# Designing a minibinder for a polymerase beta nucleotidyltransferase domain

The target is a bacterial polymerase beta nucleotidyltransferase domain-containing protein.

Target sequence: MAKAETFNLEAARQAFAQRHARQRTRLLALAGQAQEDFCRIIDMLIHNYHPRRIYQWGSLLHPERFQDISDIDIAVEGWEDPMIGLQALDTACQMTGFPVDLVELDRIHPAHADTIRKEGKLVYERDT

Starting binder sequence: QEMSPEELRDALARILEYSSDPKHRRRAEQLDEAFSEAARDGADAERFRQLLVILRRFLARVRRR

Predicted structure:
């Protein structure tokens, strides 16, 4: 009786572990797809909207934590006309099926901007 | 699927007032400010039309979630 109960618990543990591993593999592949879309989006931003700086932040910095609902998180500096940010986001959203969060560090609360600069990854900076 | 400009304005107002998603609220605030500026500065018709296109696509994305 104890031997049969122990065997059943171990089999159940293995089945749950395998399901989690498959889920992690799928989410890592999804993060890879989001990273490819991120790269295409920053190329578009540089050429069409001329930001001074671009940061990657949020869940793509930690792809092992990426979820089905995760965003492509982008921060930019150097846009003076608020229309540019609206146009840039609209274009970026058309380039990907992932949700896009594009933040202008010049327009949000300074404490939040400083957190993004500290924890984010600078991926583009204009030379002059 | 095609919303009138009045329906678009009403939908934007509902997001500003009731949305619990900070990203949607932030974007709605930016759009609302941009529409107000376009109207105040002698109604830049081209900028206003561009804002309507952007607003329609924004609302379509919000509803898909």
């Amino acid at each position: 009786m104890a031997k049969a109960e122990t065997f059943n618990l171990e089999a159940a543990r293995q089945a749950f572990a395998q399901r989690h591993a498959r889920q992690r593999t799928r989410l890592l592949a999804l993060a890879g797809q989001a990273q490819e879309d991120f790269c295409r989006i920053i190329d578009m931003l540089i050429h069409n909207y001329h930001p001074r700086r671009i940061y990657q932040w949020g869940s793509l910095l930690h792809p092992e934590r990426f979820q089905d609902i995760s965003d492509i998180d982008i921060a930019v500096e150097g846009w003076e006309d608020p229309m540019i940010g609206l146009q840039a986001l609209d274009t970026a959203c058309q380039m990907t099926g992932f949700p896009v969060d594009l933040v202008e560090l010049d327009r949000i609360h300074p404490a939040h901007a400083d957190t993004i600069r500290k924890e984010g990854k600078l991926v583009y900076e204009r030379d002059t | 699927q095609e919303m009138s400009p009045e329906e678009l304005r009403d939908a934007l107002a509902r997001i500003l007032e009731y949305s619990s998603d900070p990203k949607h609220r932030r974007r709605a605030e930016q759009l609302d400010e941009a529409f107000s500026e376009a109207a105040r500065d002698g109604a830049d018709a081209e900028r206003f039309r561009q804002l309507l296109v952007i607003l329609r696509r924004f609302l379509a994305r919000v509803r898909r979630r």

All structures and binding changes described here are computational predictions, not measurements.

## The arginines of helix 3

The starting binder is our first baseline. Its R57, on helix 3, forms a salt bridge with target D90 and rests against D90 and Q94. With R to W at position 57, is predicted binding stronger or weaker?

Far weaker. The design has no reliable placement on the target, probably because tryptophan offers bulk but no positive charge to pair with the aspartate.

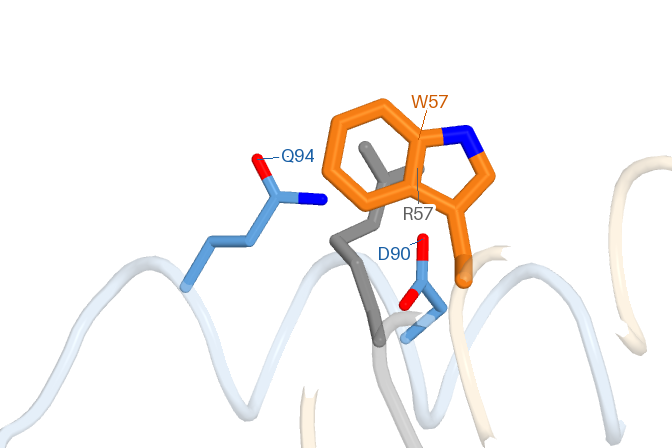
R to W at position 57, with the old side chain gray, the new one orange, and target D90 and Q94 blue. These views use one predicted model apiece and draw its polar contacts as dashes; some don't hold up in repeat predictions, and the text doesn't count them.

On the same helix, binder R47 pairs with target D81 and lies against M83. Would R to E at position 47 help or hurt the modelled interaction?

Hurt. The salt bridge disappears, E47 only grazes M83, and binder R57 loses its packing against target D90. Reversing the charge likely turns attraction to D81 into repulsion.

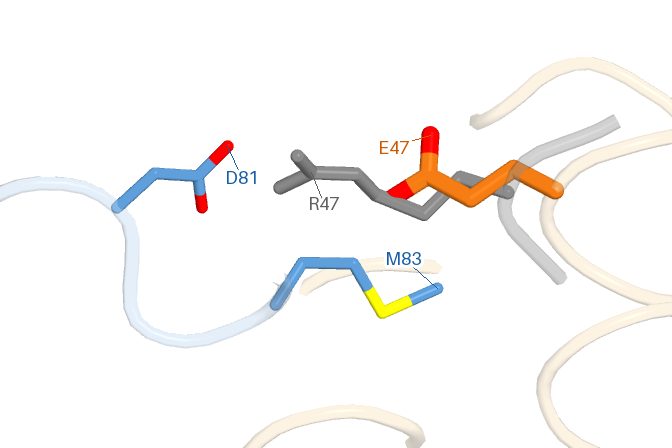
R to E at position 47, beside target D81 and M83.

Return to binder R57 and its target partners D90 and Q94. Does R to T at position 57 improve predicted binding?

No, it is a large regression, with no convincing complex. A small polar residue fares like a large aromatic one, which suggests that arginine's charge and reach are what matter.

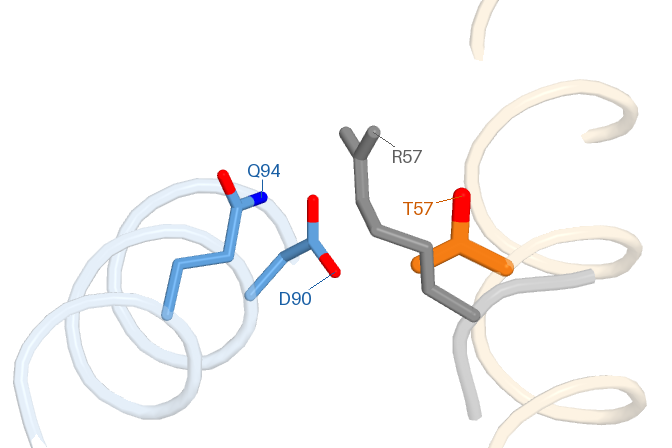
R to T at position 57, beside target D90 and Q94.

## Where helices 2 and 3 meet the target

The next design combines L to T at position 31, on helix 2, with R to K at position 61, on helix 3. Binder L31 sits against target L86, while R61 bridges to target D90 and touches C93. Should we expect stronger or weaker binding?

Weaker. T31 barely reaches L86, and K61 brushes C93 without the salt bridge. Elsewhere, binder R27 loses a hydrogen bond to the target backbone, binder Q50 leaves target M83, and binder E37 meets target P82, close to the like charge of D81. Both new side chains are shorter, and either may loosen the fit.

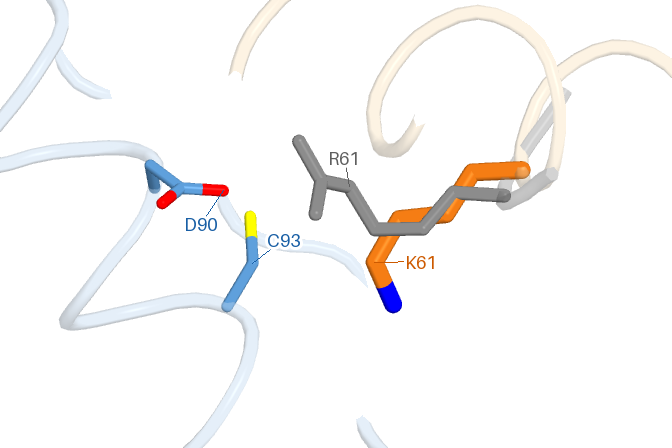
R to K at position 61, beside target D90 and C93.

On helix 2, binder R26 forms a salt bridge with target D101. Would R to Y at position 26, together with L to H at position 31 opposite target L86, help or hurt predicted binding?

Hurt badly. No dependable binding arrangement emerges. The cause could be the missing charge, the more polar neighbor for L86, or both.

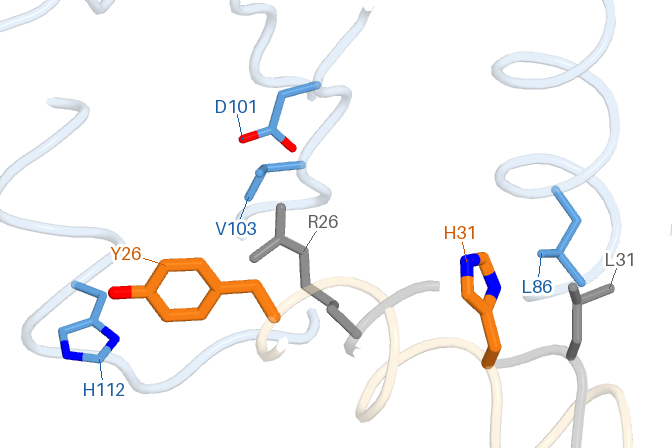
R to Y at position 26 and L to H at position 31, overlaid on the baseline pose near target L86, D101, V103 and H112.

Now take L to M at position 31 and R to L at position 57, changing the binder's contacts with target L86 and with D90 and Q94. Is modelled binding improved?

No, it is much worse, and the binder's placement becomes uncertain. Methionine is a mild replacement for leucine, so the other mutations at 57 make the lost arginine the likelier cause, though this design cannot separate the two.

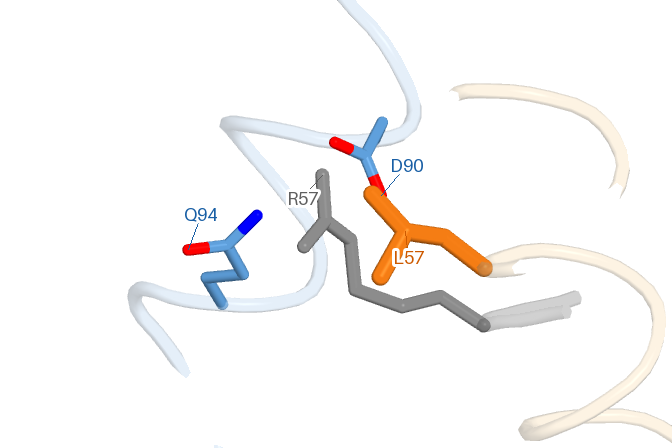
R to L at position 57, beside target D90 and Q94.

Binder Q30, on helix 2, lightly touches target L86 and E104, and its neighbor L31 leans on L86. With Q to E at position 30 and L to E at position 31, is computed binding stronger or weaker?

Much weaker, with no trustworthy pose. Two negative charges plausibly suit neither the oily L86 nor the acidic E104.

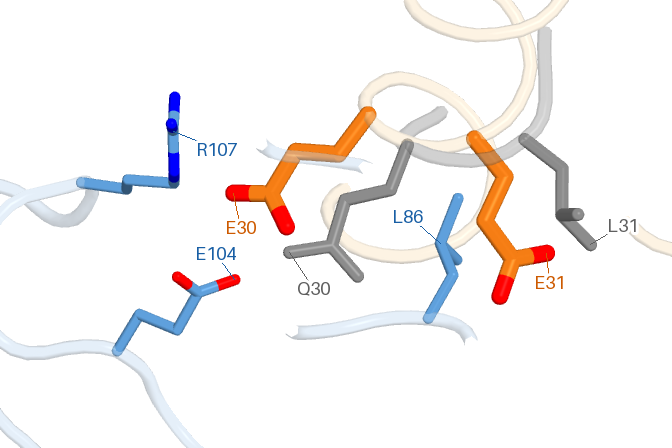
Q to E at position 30 and L to E at position 31, overlaid on the baseline pose near target L86, E104 and R107.

Another design pairs Q to Y at position 30, at that same light contact, with L to E at position 51, where helix 3 presses on target M83. Would this help or hurt the predicted interaction?

Hurt severely. The binder finds no clear seat. Burying a charge against methionine is probably costly, although the tyrosine may contribute.

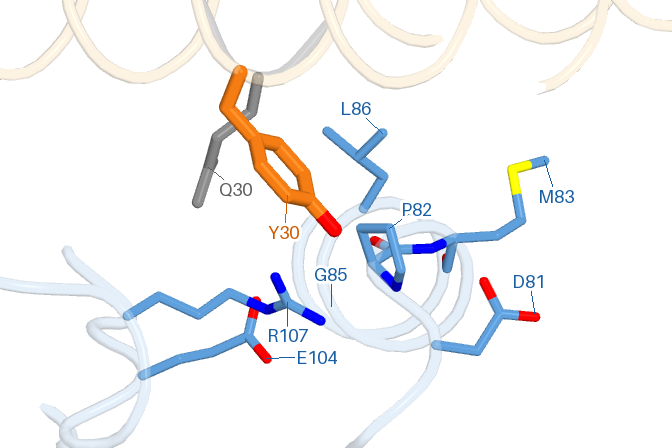
Q to Y at position 30, overlaid on the baseline pose among target residues including P82, L86, E104 and R107.

Suppose L to E at position 51, facing target M83, comes instead with R to N at position 26, the partner of target D101. Does predicted binding improve?

No, it falls sharply, again without a credible complex. E51 is common to both designs, but removing the salt bridge could also be damaging.

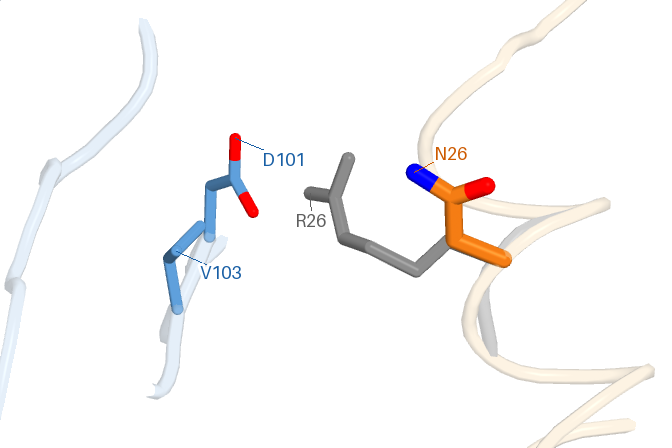
R to N at position 26, overlaid on the baseline pose near target D101 and V103.

On helix 3, binder Q50 touches target M83 and hydrogen bonds to Q87. Combine Q to L at position 50 with R to M at position 57, opposite target D90 and Q94. Is modelled binding stronger or weaker?

Far weaker, and no pose can be trusted. Methionine is long and flexible but neutral, which again points to charge at 57. The effect of L50 alone remains unknown.

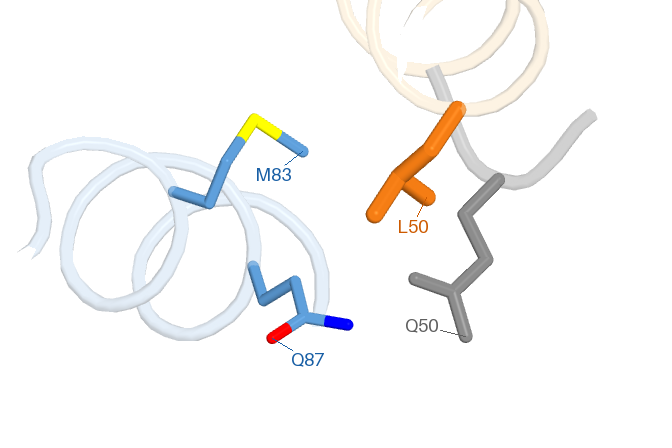
Q to L at position 50, beside target M83 and Q87.

## Along helix 2

Binder R27 lies against target L89 and hydrogen bonds to the backbone of target L102. Would R to F at position 27 help or hurt predicted binding?

Help, and this design becomes the baseline. F27 gives up the hydrogen bond but contacts both L86 and L89 on the target. Covering two leucines with a nonpolar ring apparently outweighs that loss, as well as the loss of binder R57's packing against target D90.

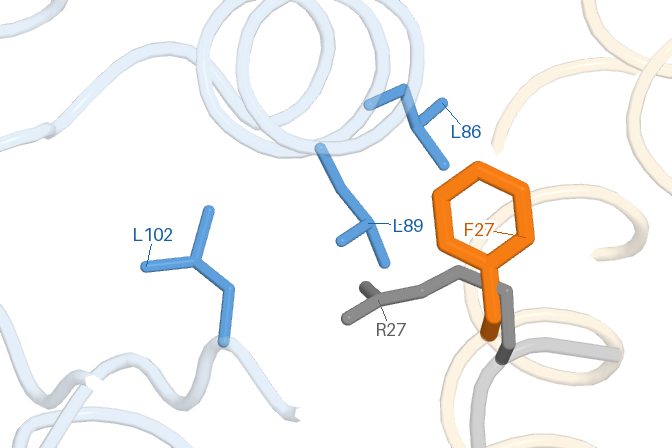
R to F at position 27, beside target L86, L89 and L102.

Binder E37 skims target P82, while R65, in the binder's terminal loop, has no lasting contact. Do E to R at position 37 and R to Q at position 65 improve computed binding?

Yes, and both join F27 in the baseline. R37 still only skims P82, Q65 grazes target P99, and binder K23 loses its packing against target D71, so the contacts do not explain the gain. Removing a negative charge near target D81 is one possibility.

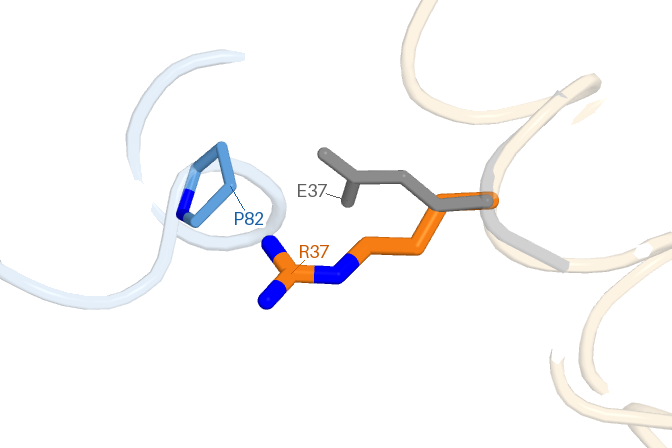
E to R at position 37, beside target P82.

In this baseline, binder R26 still pairs with target D101. With only R to T at position 26, is expected binding stronger or weaker?

Much weaker. T26 makes no stable contact, the binder shifts, and its Q30 and L31 lose their hold on target L86. The salt bridge therefore seems to keep helix 2 in position.

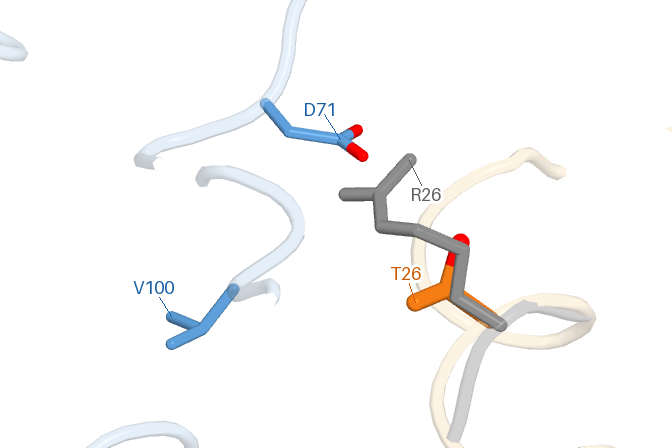
R to T at position 26, with the old binder overlaid on the new pose near target D71 and V100.

Binder K23 forms a salt bridge with target D71 and rests on V100 and D101, while L31 meets target L86. Would K to F at position 23 plus L to K at position 31 help or hurt the modelled interaction?

Hurt greatly, leaving no well-defined complex. The design removes a charge beside two acids and adds one beside a leucine, and either mismatch could be responsible.

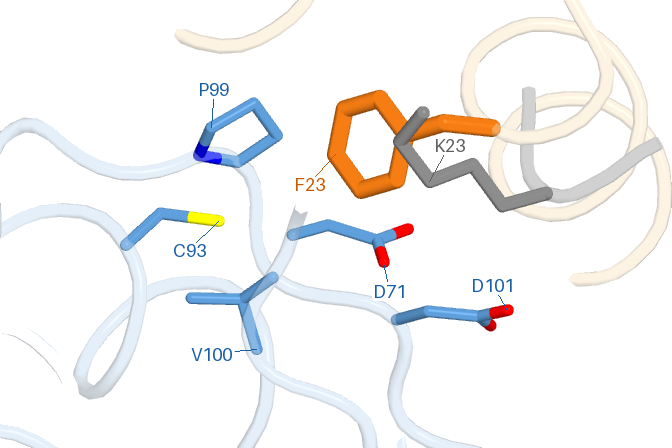
K to F at position 23, among target D71, C93, P99, V100 and D101.

Consider L to F at position 31, again opposite target L86, with D to E at position 32, which has no steady target partner. Is this an improvement in predicted binding?

Yes, and both mutations enter the baseline. F31 keeps the contact with L86, while E32 remains unengaged. The larger ring may cover the leucine better, but neither mutation is tested alone.

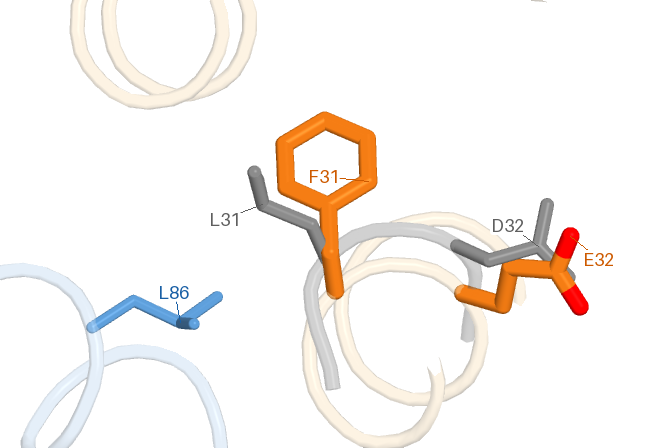
L to F at position 31 and D to E at position 32, with target L86.

## Helix 3 against the target helix

Binder R47 now simply rests on target M83, and I54 nestles among target L86, Q87 and D90. With R to E at position 47 and I to R at position 54, is predicted binding stronger or weaker?

Far weaker, so the baseline stands. E47 has no lasting contact, and R54 touches Q87 and D90 but loses L86 without gaining a salt bridge. E47 is unfavorable alone in the starting binder, and the lost hydrophobic contact at 54 probably adds to the cost.

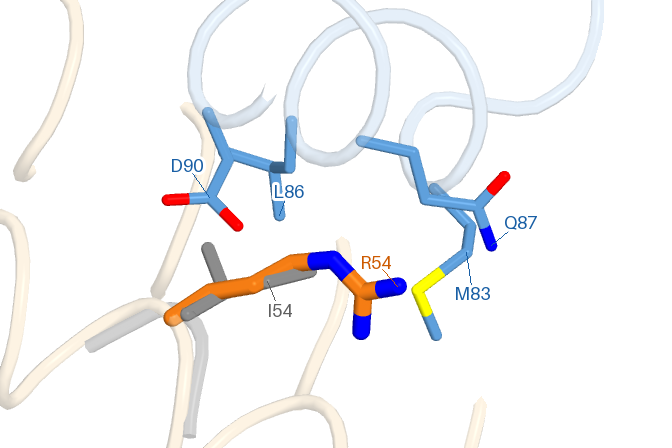
I to R at position 54, among target M83, L86, Q87 and D90.

## The interface as a whole

The best design is predicted to bind far better than the start. It carries R to F at position 27, L to F at position 31, D to E at position 32, E to R at position 37 and R to Q at position 65.

Final sequence: QEMSPEELRDALARILEYSSDPKHRRFAEQFEEAFSRAARDGADAERFRQLLVILRRFLARVRRQ

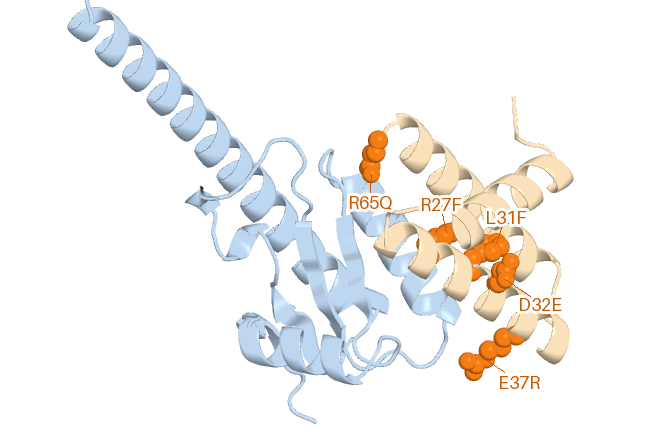
The final complex, with the target pale blue, the binder pale orange, and side chains that differ from the start as orange spheres.

The predictions favor a hydrophobic center. Binder F27, F31, L51 and I54 cover the target patch formed by M83, L86 and L89, with the clearest evidence for an aromatic ring at 27. Designs with polar or charged residues at 31, 51 or 54 all fare worse, although each carries a second mutation.

Around that center, they favor long, positive side chains facing the target's acids: binder K23 with D71, R26 with D101, and R57 and R61 with D90. Single mutations support the arginines at 26 and 57 most directly. At the rim, binder Q30 hydrogen bonds to target E104 and the P82 backbone, binder E33 pairs with target R107, and binder A34 and R37 rest on P82. For predicted binding, keep the salt bridges, keep charge off the hydrophobic patch, and avoid an acidic residue at position 47.